Biochemist: The target is an antibiotic biosynthesis monooxygenase from Bacillota, possibly just one domain of it. Where does the binder sit?

Structural biologist: On a mostly helical surface and the neighboring loop and strand. Nothing here is measured: structures and outcomes alike come from a predictive model.

Biochemist: The target sequence is: MIRVVATFTLKPGHVQEAVEMVRELVELTRREAGCAAYDLAQSTKDEDVLVVLEAWESQAHLDAHSASAHFTAIVPRLAALCAVPPVVDTFTQLI

The starting binder, a nanobody, is: QVQLVESGGGLVQAGGSLRLSCVVSGSSFSTPLGGWYRQAPGKQRELVAAINSGGITFYVDSVKGRFTISKDNAKKTVYLQMNSLKPEDTADYFCNLFNTPSDRRWVWGQGTQVTVSS

The two are predicted to dock like this:
């Protein structure tokens, strides 16, 4: 299982717009083969920090997700709402 | 390992044009998403434009109708054509690519300076 944390640090006042964009991304991504989890969460310490918590069955599934029409179309729109470029971290699940 | 080299920056008068190039070297150019960011003095990097593997483009409002992102897969190059430049466009310009299948992170170039004088 591959786990991913994608962090979006938004400009103030953009959380609702970002949530609506990520809702569309989540709906389409959860239909993809190998998507075991794809969840949006908000930091309890900073309301302008959102994370997408992901789980993928294989590297090949994550590769296909990264090339998908919904990922490549929505991520730039979301990045335009961010105060800094989005950060993506990947992990091999051990437990 | 993927490396990005930007070029084409310089000093230009307001209303002028520049074309930035981002040459990609390394194991692969098959990136699903690439783009240009800029960083003005004392500011954070902000998105300017993006292009996906299918050639679909995105622009922030401040550059729509003035800037054009494109790519040439044979030359492994991403371009930014900047027309009708304004002093507000003065910044370091960075290209980036979302690197696959490697480590799922953005790969950044070193940047090229654009200065637009009034």

What holds them together?

Structural biologist: Numbering runs sequentially along each chain, without an antibody scheme. The binder's CDR loops and framework residues L47, A50 and F58 cover the target's helical stretch from S66 to A80. Framework Y37, R45 and W108 meet target P85, and Q44 meets V84. Swaps are always in the binder, and the residues they touch are the target's. Each round builds on the running best, which changes only when I say so.

Biochemist: Round one is L33S+F58L+D103N. What happens?

Structural biologist: L33 in CDR1 rests against T72, V75 and P76, F58 in CDR2 covers P76, R77 and A80, and D103 in CDR3 has no lasting partner. The variant is predicted to bind far worse. The binder slides, S33 loses contact, L58 moves to T72 and A73, and N103 grazes V88. Shrinking two hydrophobic side chains probably leaves P76 poorly covered, though the swaps can't be separated.

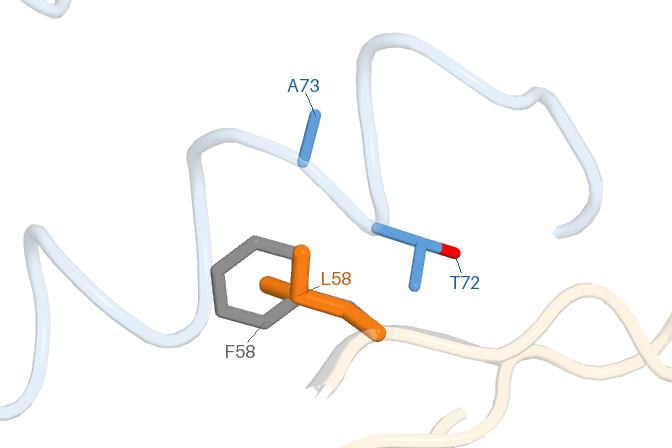
F58L beside target T72 and A73, with the old side chain gray, the new orange and target residues blue. Only one of the repeated predictions is pictured each time, with dashes for its possible hydrogen bonds; the text counts only contacts that most of the models share.

Biochemist: What about P101Y?

Structural biologist: P101 in CDR3 brushes Q59 and D63. The swap is predicted to be strongly deleterious. Y101 finds no partner, and the binder moves, with Y37 leaving target P85 and Q44 leaving V84. Proline's rigidity may help shape the loop.

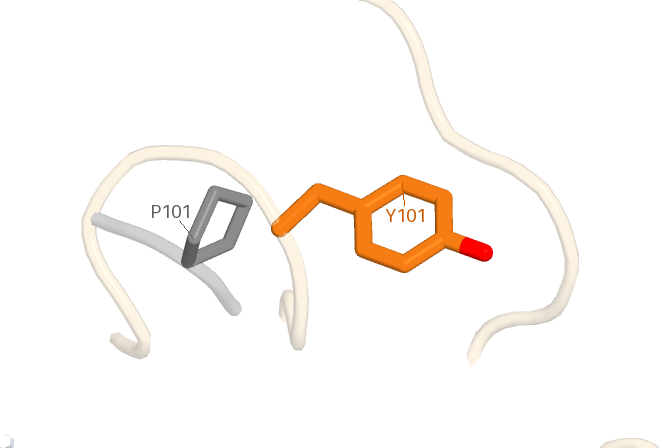
P101Y, with no target residue close enough to draw.

Biochemist: And N52K+F98K+R105K?

Structural biologist: N52 in CDR2 hydrogen-bonds to T72. In CDR3, F98 lies against S66 and F71, and R105 skims V88. This ranks far lower, with no reliable placement for the binder. Lysines at 52 and 98 would plausibly push charge against a largely uncharged surface.

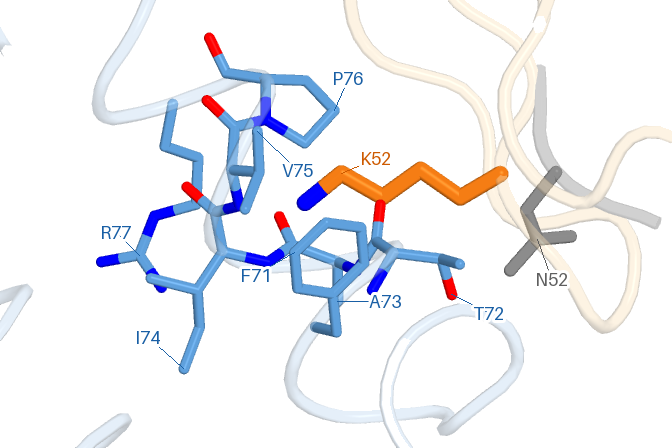
N52K laid onto the starting pose, near target T72, A73 and P76.

Biochemist: How does F98S+T100I+P101I fare?

Structural biologist: All are in CDR3: F98 contacts S66 and F71, T100 grazes S66, and P101 grazes Q59 and D63. Together they are predicted to diminish binding greatly. S98 holds nothing, I100 reaches F71, I101 brushes D63, and the framework contacts slip again. Isoleucine apparently can't make up for the lost ring and proline.

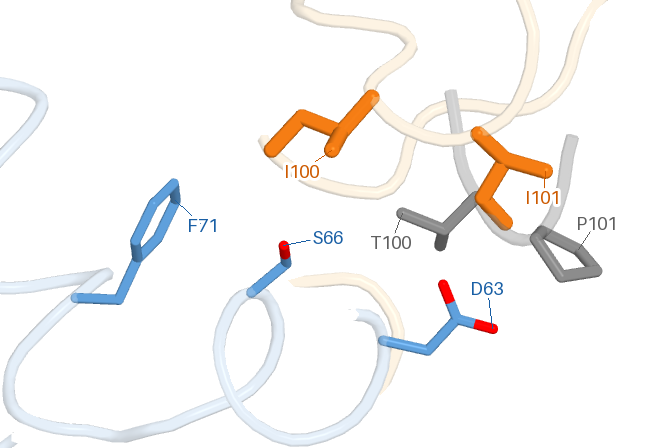
T100I and P101I with target D63, S66 and F71.

Biochemist: What does R104G do?

Structural biologist: R104 in CDR3 only just reaches T90 on the target's strand. The variant ranks much lower. G104 skims V88, and the binder drifts, Y37 trading target P85 for P76 and A80. So faint a lost contact hardly explains this; glycine may loosen the loop.

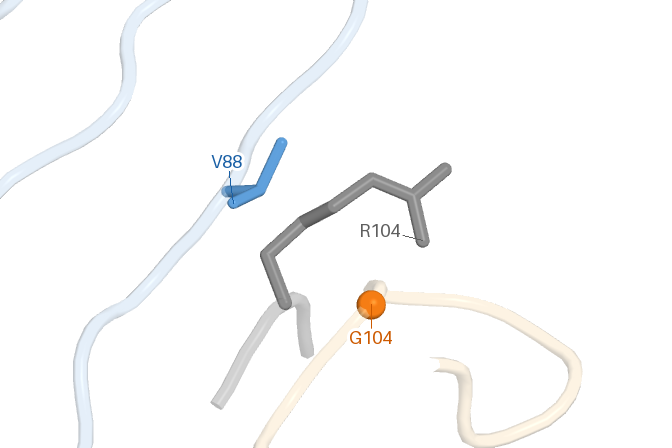
R104G overlaid near target V88.

Biochemist: Next is P32H.

Structural biologist: P32 in CDR1 nestles against S66 and A67. With histidine, the nanobody is predicted to bind much worse. H32 merely brushes S66, and framework Y37, Q44 and R45 let go of target V84 and P85. A compact, rigid ring seems to fit here.

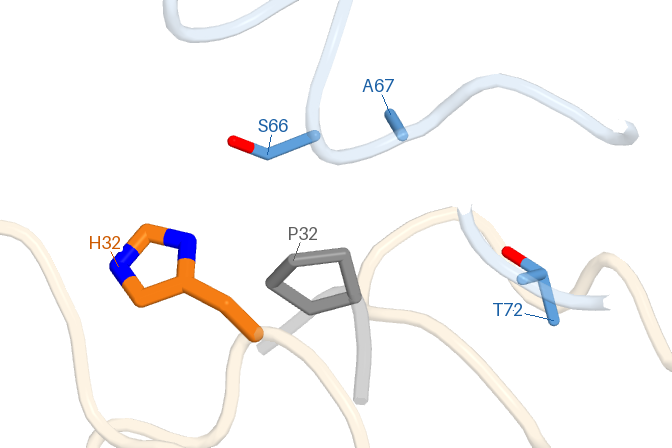
P32H with target S66, A67 and T72.

Biochemist: And L33H+F98N+D103E?

Structural biologist: L33 contacts T72, V75 and P76, F98 contacts S66 and F71, and D103 is free. The combination is predicted to be highly deleterious, and no dependable complex emerges. The likely cost is making two hydrophobic contact residues polar at once.

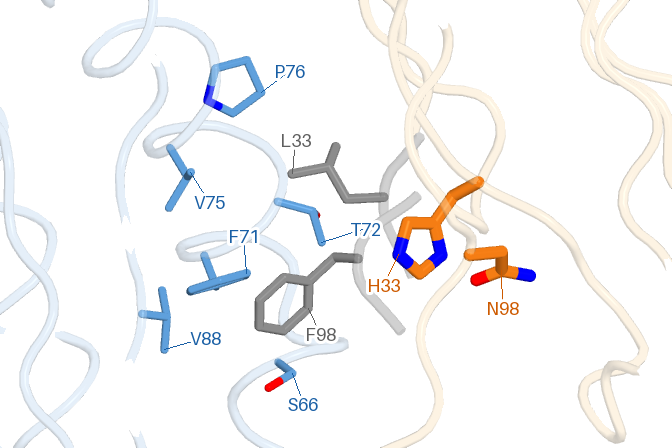
L33H and F98N laid onto the starting pose, near target F71, V75 and P76.

Biochemist: What about L33Y?

Structural biologist: It replaces that same leucine against T72, V75 and P76, and ranks far lower. The binder's position becomes uncertain, so there are no contacts to read. Tyrosine may be too bulky for the space.

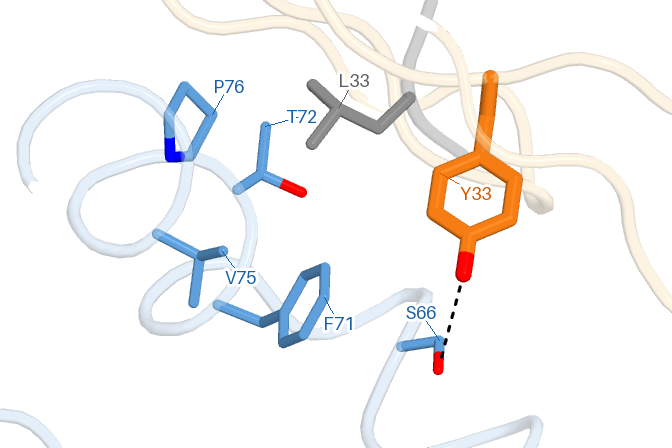
L33Y with target F71, T72, V75 and P76.

Biochemist: And P32A?

Structural biologist: P32 sits against S66 and A67. Alanine is predicted to diminish binding, though less severely than histidine. A32 only grazes S66, and the framework again leaves target V84 and P85. Since both smaller and larger residues lose, proline's particular shape probably matters.

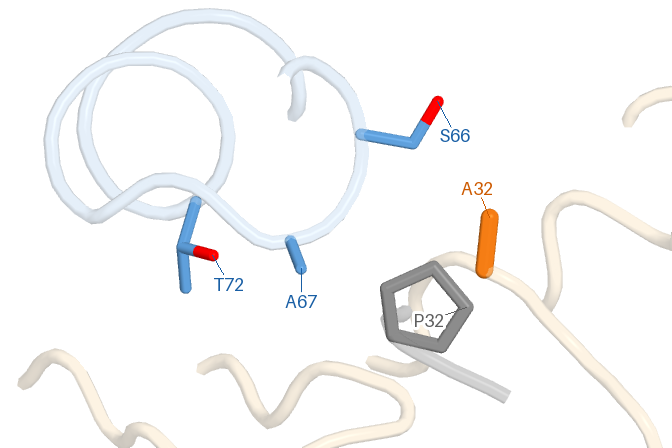
P32A with target S66, A67 and T72.

Biochemist: What comes of D103W?

Structural biologist: D103 has no regular contact with the target. The swap is predicted to be very deleterious. The binder moves, yet W103 finds no partner either, so contacts don't explain the loss.

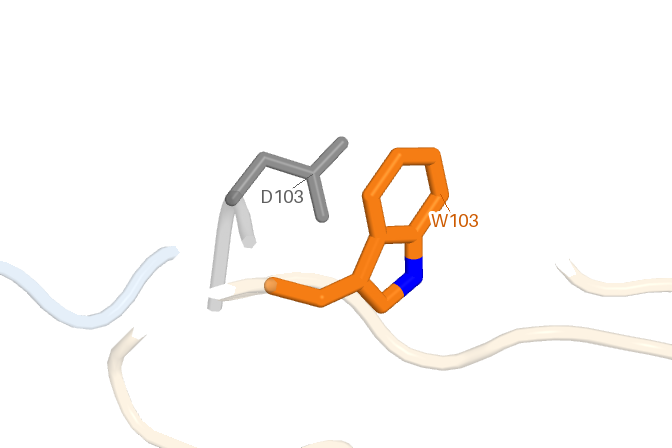
D103W, with no target residue within drawing range.

Biochemist: How about L33T+N52L+R105T?

Structural biologist: L33 and N52 both meet T72, the leucine also covering V75 and P76, while R105 brushes V88. This ranks lower. The nanobody docks differently, with L52 against P86, T33 grazing it and T105 free. Leucine can't form asparagine's side-chain hydrogen bond, which may help unseat the original arrangement.

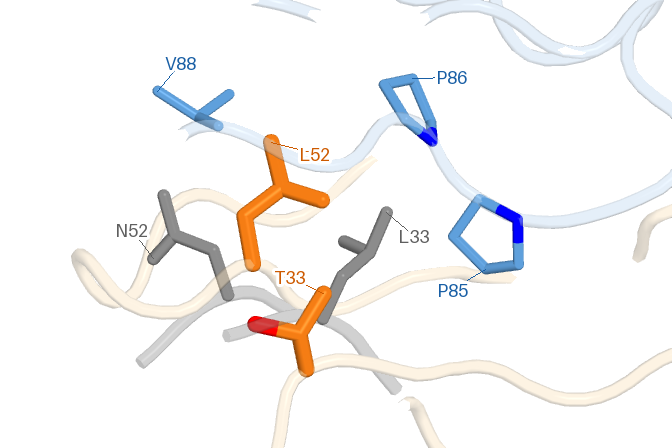
L33T and N52L overlaid near target P85, P86 and V88.

Biochemist: And G54Y+N99Y+R104G?

Structural biologist: G54 in CDR2 and N99 in CDR3 have no lasting partners, and R104 skims T90. The variant is predicted to bind better and becomes the running best. Y54 lies against A69, Y99 brushes Q59 and D63, and G104 skims V88 through T90. Binder L33 also gains F71, T100 gains V88 and S102 gains Q59. R104G alone ranked much lower, so the tyrosines probably help, widening the interface or changing what the loop tolerates. Neither is isolated.

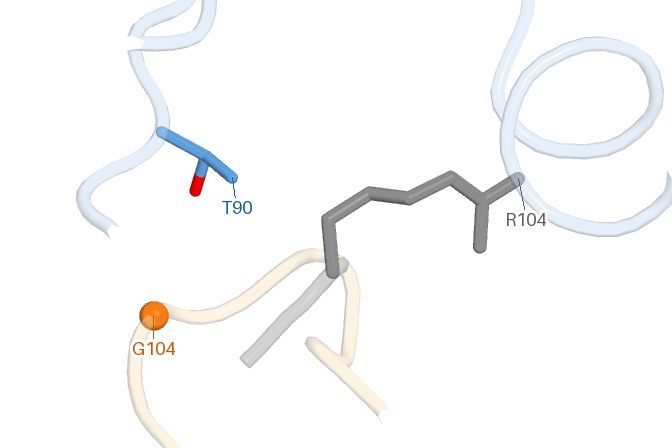
R104G overlaid near target T90.

Biochemist: From there, what does G104F do?

Structural biologist: G104 lightly touches V88, D89 and T90. Phenylalanine is predicted to diminish binding sharply. F104 settles against F71 and V88, but the binder shifts and its framework releases V84 and P85. The ring seems to win its contacts at the expense of the wider fit.

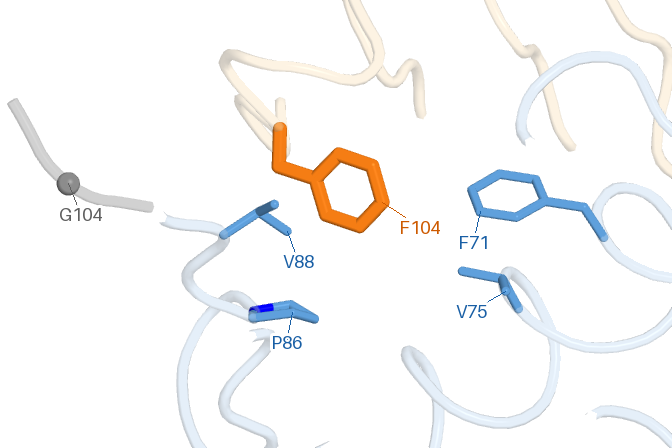
G104F overlaid near target F71, V75, P86 and V88.

Biochemist: What about L33I+S53N+T100S?

Structural biologist: L33 now contacts F71, T72 and P76, S53 in CDR2 is free, and T100 rests against V88. The trio ranks far lower. I33 keeps leucine's partners, N53 and S100 hold nothing, and the binder slides off V84 and P85. Losing threonine's methyl group against V88 could contribute.

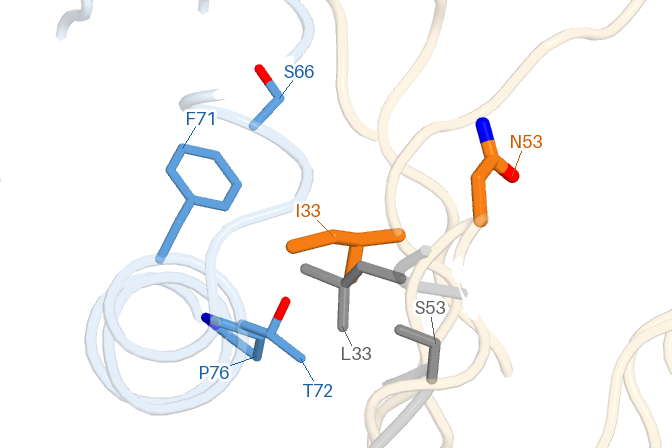
L33I and S53N with target S66, F71, T72 and P76.

Biochemist: And L33I by itself?

Structural biologist: Leucine starts against F71, T72 and P76. Its isomer is predicted to bind far worse. I33 keeps those partners, but CDR3 rearranges: T100 leaves target V88 and S102 leaves Q59, while Y99 gains S66 and P101's backbone bonds to Q59. Branching nearer the backbone may spoil the fit, though contacts explain the size of the loss poorly.

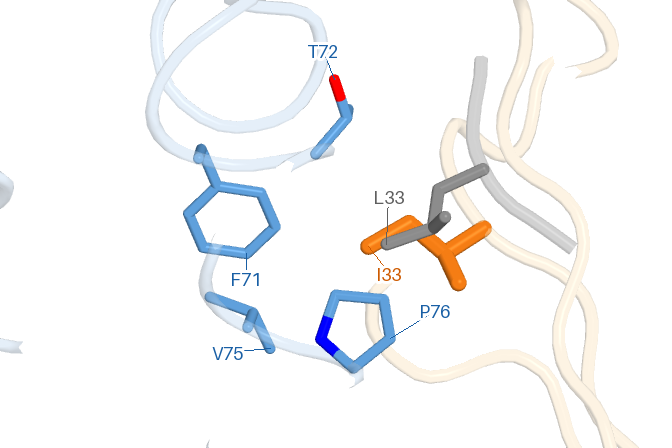
L33I with target F71, T72, V75 and P76.

Biochemist: And S53N by itself?

Structural biologist: S53 has no persistent target contact. The swap is predicted to be beneficial and joins the running best. N53 has no partner either, so any effect is presumably indirect, perhaps through CDR2's shape. Its benefit was apparently masked in the earlier trio.

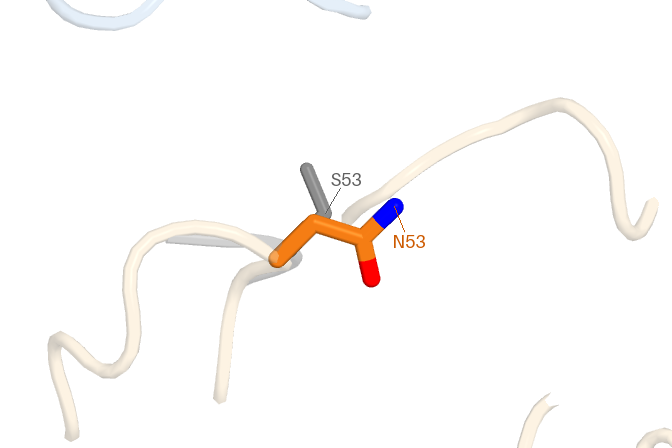
S53N, with no target residue near enough to show.

Biochemist: What happens with I56E+R105G+W106M?

Structural biologist: I56 in CDR2 grazes A73. In CDR3, R105 now forms a salt bridge with D89, and W106 covers P86 and V88. The set is predicted to boost binding and gives the new running best. E56 still grazes A73, G105 skims V88 and M106 keeps P86. Binder Y54 gains S68 and a hydrogen bond to A67's backbone, while L33 trades F71 for V75. A slimmer CDR3 may let CDR2 settle closer, outweighing the lost salt bridge, but no one swap can take credit.

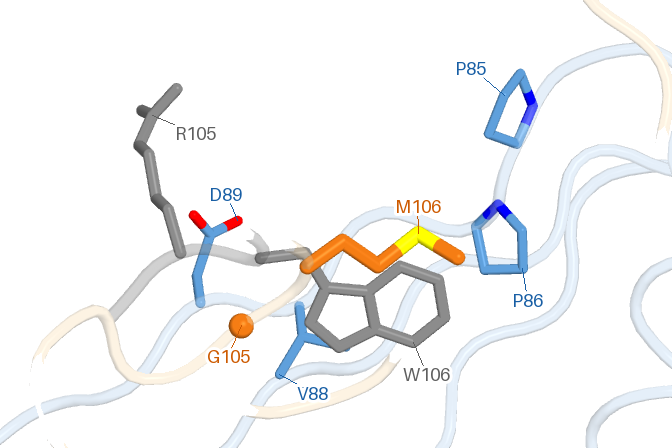
R105G and W106M with target P85, P86, V88 and D89.

Biochemist: How does P101F+G104K+G105S do?

Structural biologist: P101 lies against D63, both glycines brush V88, and G104 also brushes T90. The variant ranks lower. F101 only grazes Q59, K104 keeps glycine's faint contacts, and S105 has none. Binder Y99 loses its hydrogen bond to Q59, suggesting that the proline and glycines help position it.

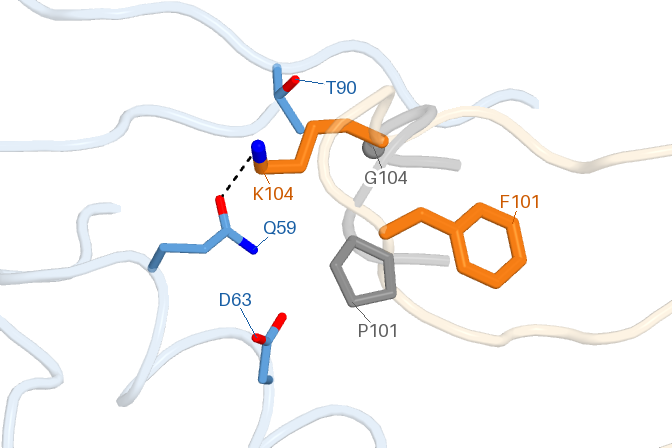
P101F and G104K with target Q59, D63 and T90.

Biochemist: And L33I+Y54F+G104D?

Structural biologist: L33 contacts T72, V75 and P76, and G104 skims V88 and T90. Y54 rests against S68 and A69 and hydrogen-bonds to the backbone of A67 and A69. This is predicted to bind much worse. F54 keeps the packing but lacks the hydroxyl and its bonds. I33 trades V75 for F71, D104 hydrogen-bonds to T90, and binder F98 replaces F58 against P76. L33I alone was already costly, so the hydroxyl's share is uncertain.

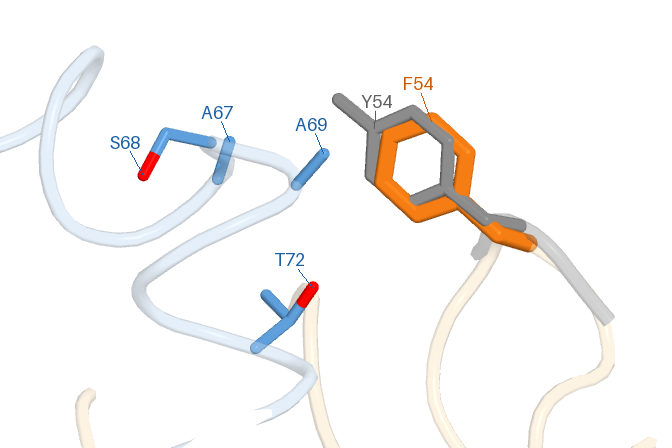
Y54F with target A67, S68, A69 and T72.

Biochemist: Which design comes out on top?

Structural biologist: The one carrying S53N+G54Y+I56E+N99Y+R104G+R105G+W106M. It is predicted to bind far better than the start, with a confidently modelled interface.

Its sequence is: QVQLVESGGGLVQAGGSLRLSCVVSGSSFSTPLGGWYRQAPGKQRELVAAINNYGETFYVDSVKGRFTISKDNAKKTVYLQMNSLKPEDTADYFCNLFYTPSDGGMVWGQGTQVTVSS

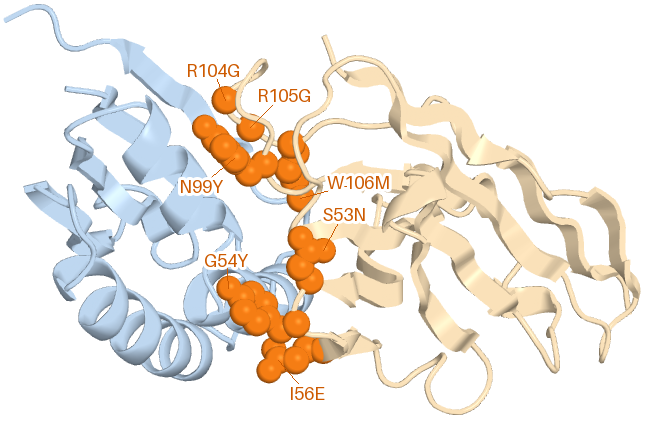
The final complex, target pale blue and binder pale orange, with side chains that differ from the start as orange spheres.

Biochemist: So what does this target want from a binder?

Structural biologist: The predictions favor hydrophobic cover over target V75, P76 and A80, supplied by binder L33, L47, A50, F58 and F98. Leucine at 33 looks especially particular, since even isoleucine ranks far lower. They also favor proline at 32 against A67 and asparagine at 52 bonding to T72. Framework Y37, Q44, R45 and W108 should stay against target V84 and P85, a contact that weakens in many lower-ranked variants.

Around that core, the favored design has tyrosines offering both a ring and a hydrogen bond: Y54 at target A67 to A69, and Y99 at Q59, L62 and S66. Its CDR3 keeps P101 against D63 and M106 against P86, with glycines at 104 and 105, though G104 is favored only alongside other swaps.

The predictions argue against aromatic residues at binder positions 101, 103 and 104 and, from combined swaps only, against polar or charged replacements for L33 and F98. A new contact counts for little if it unseats the rest of the interface.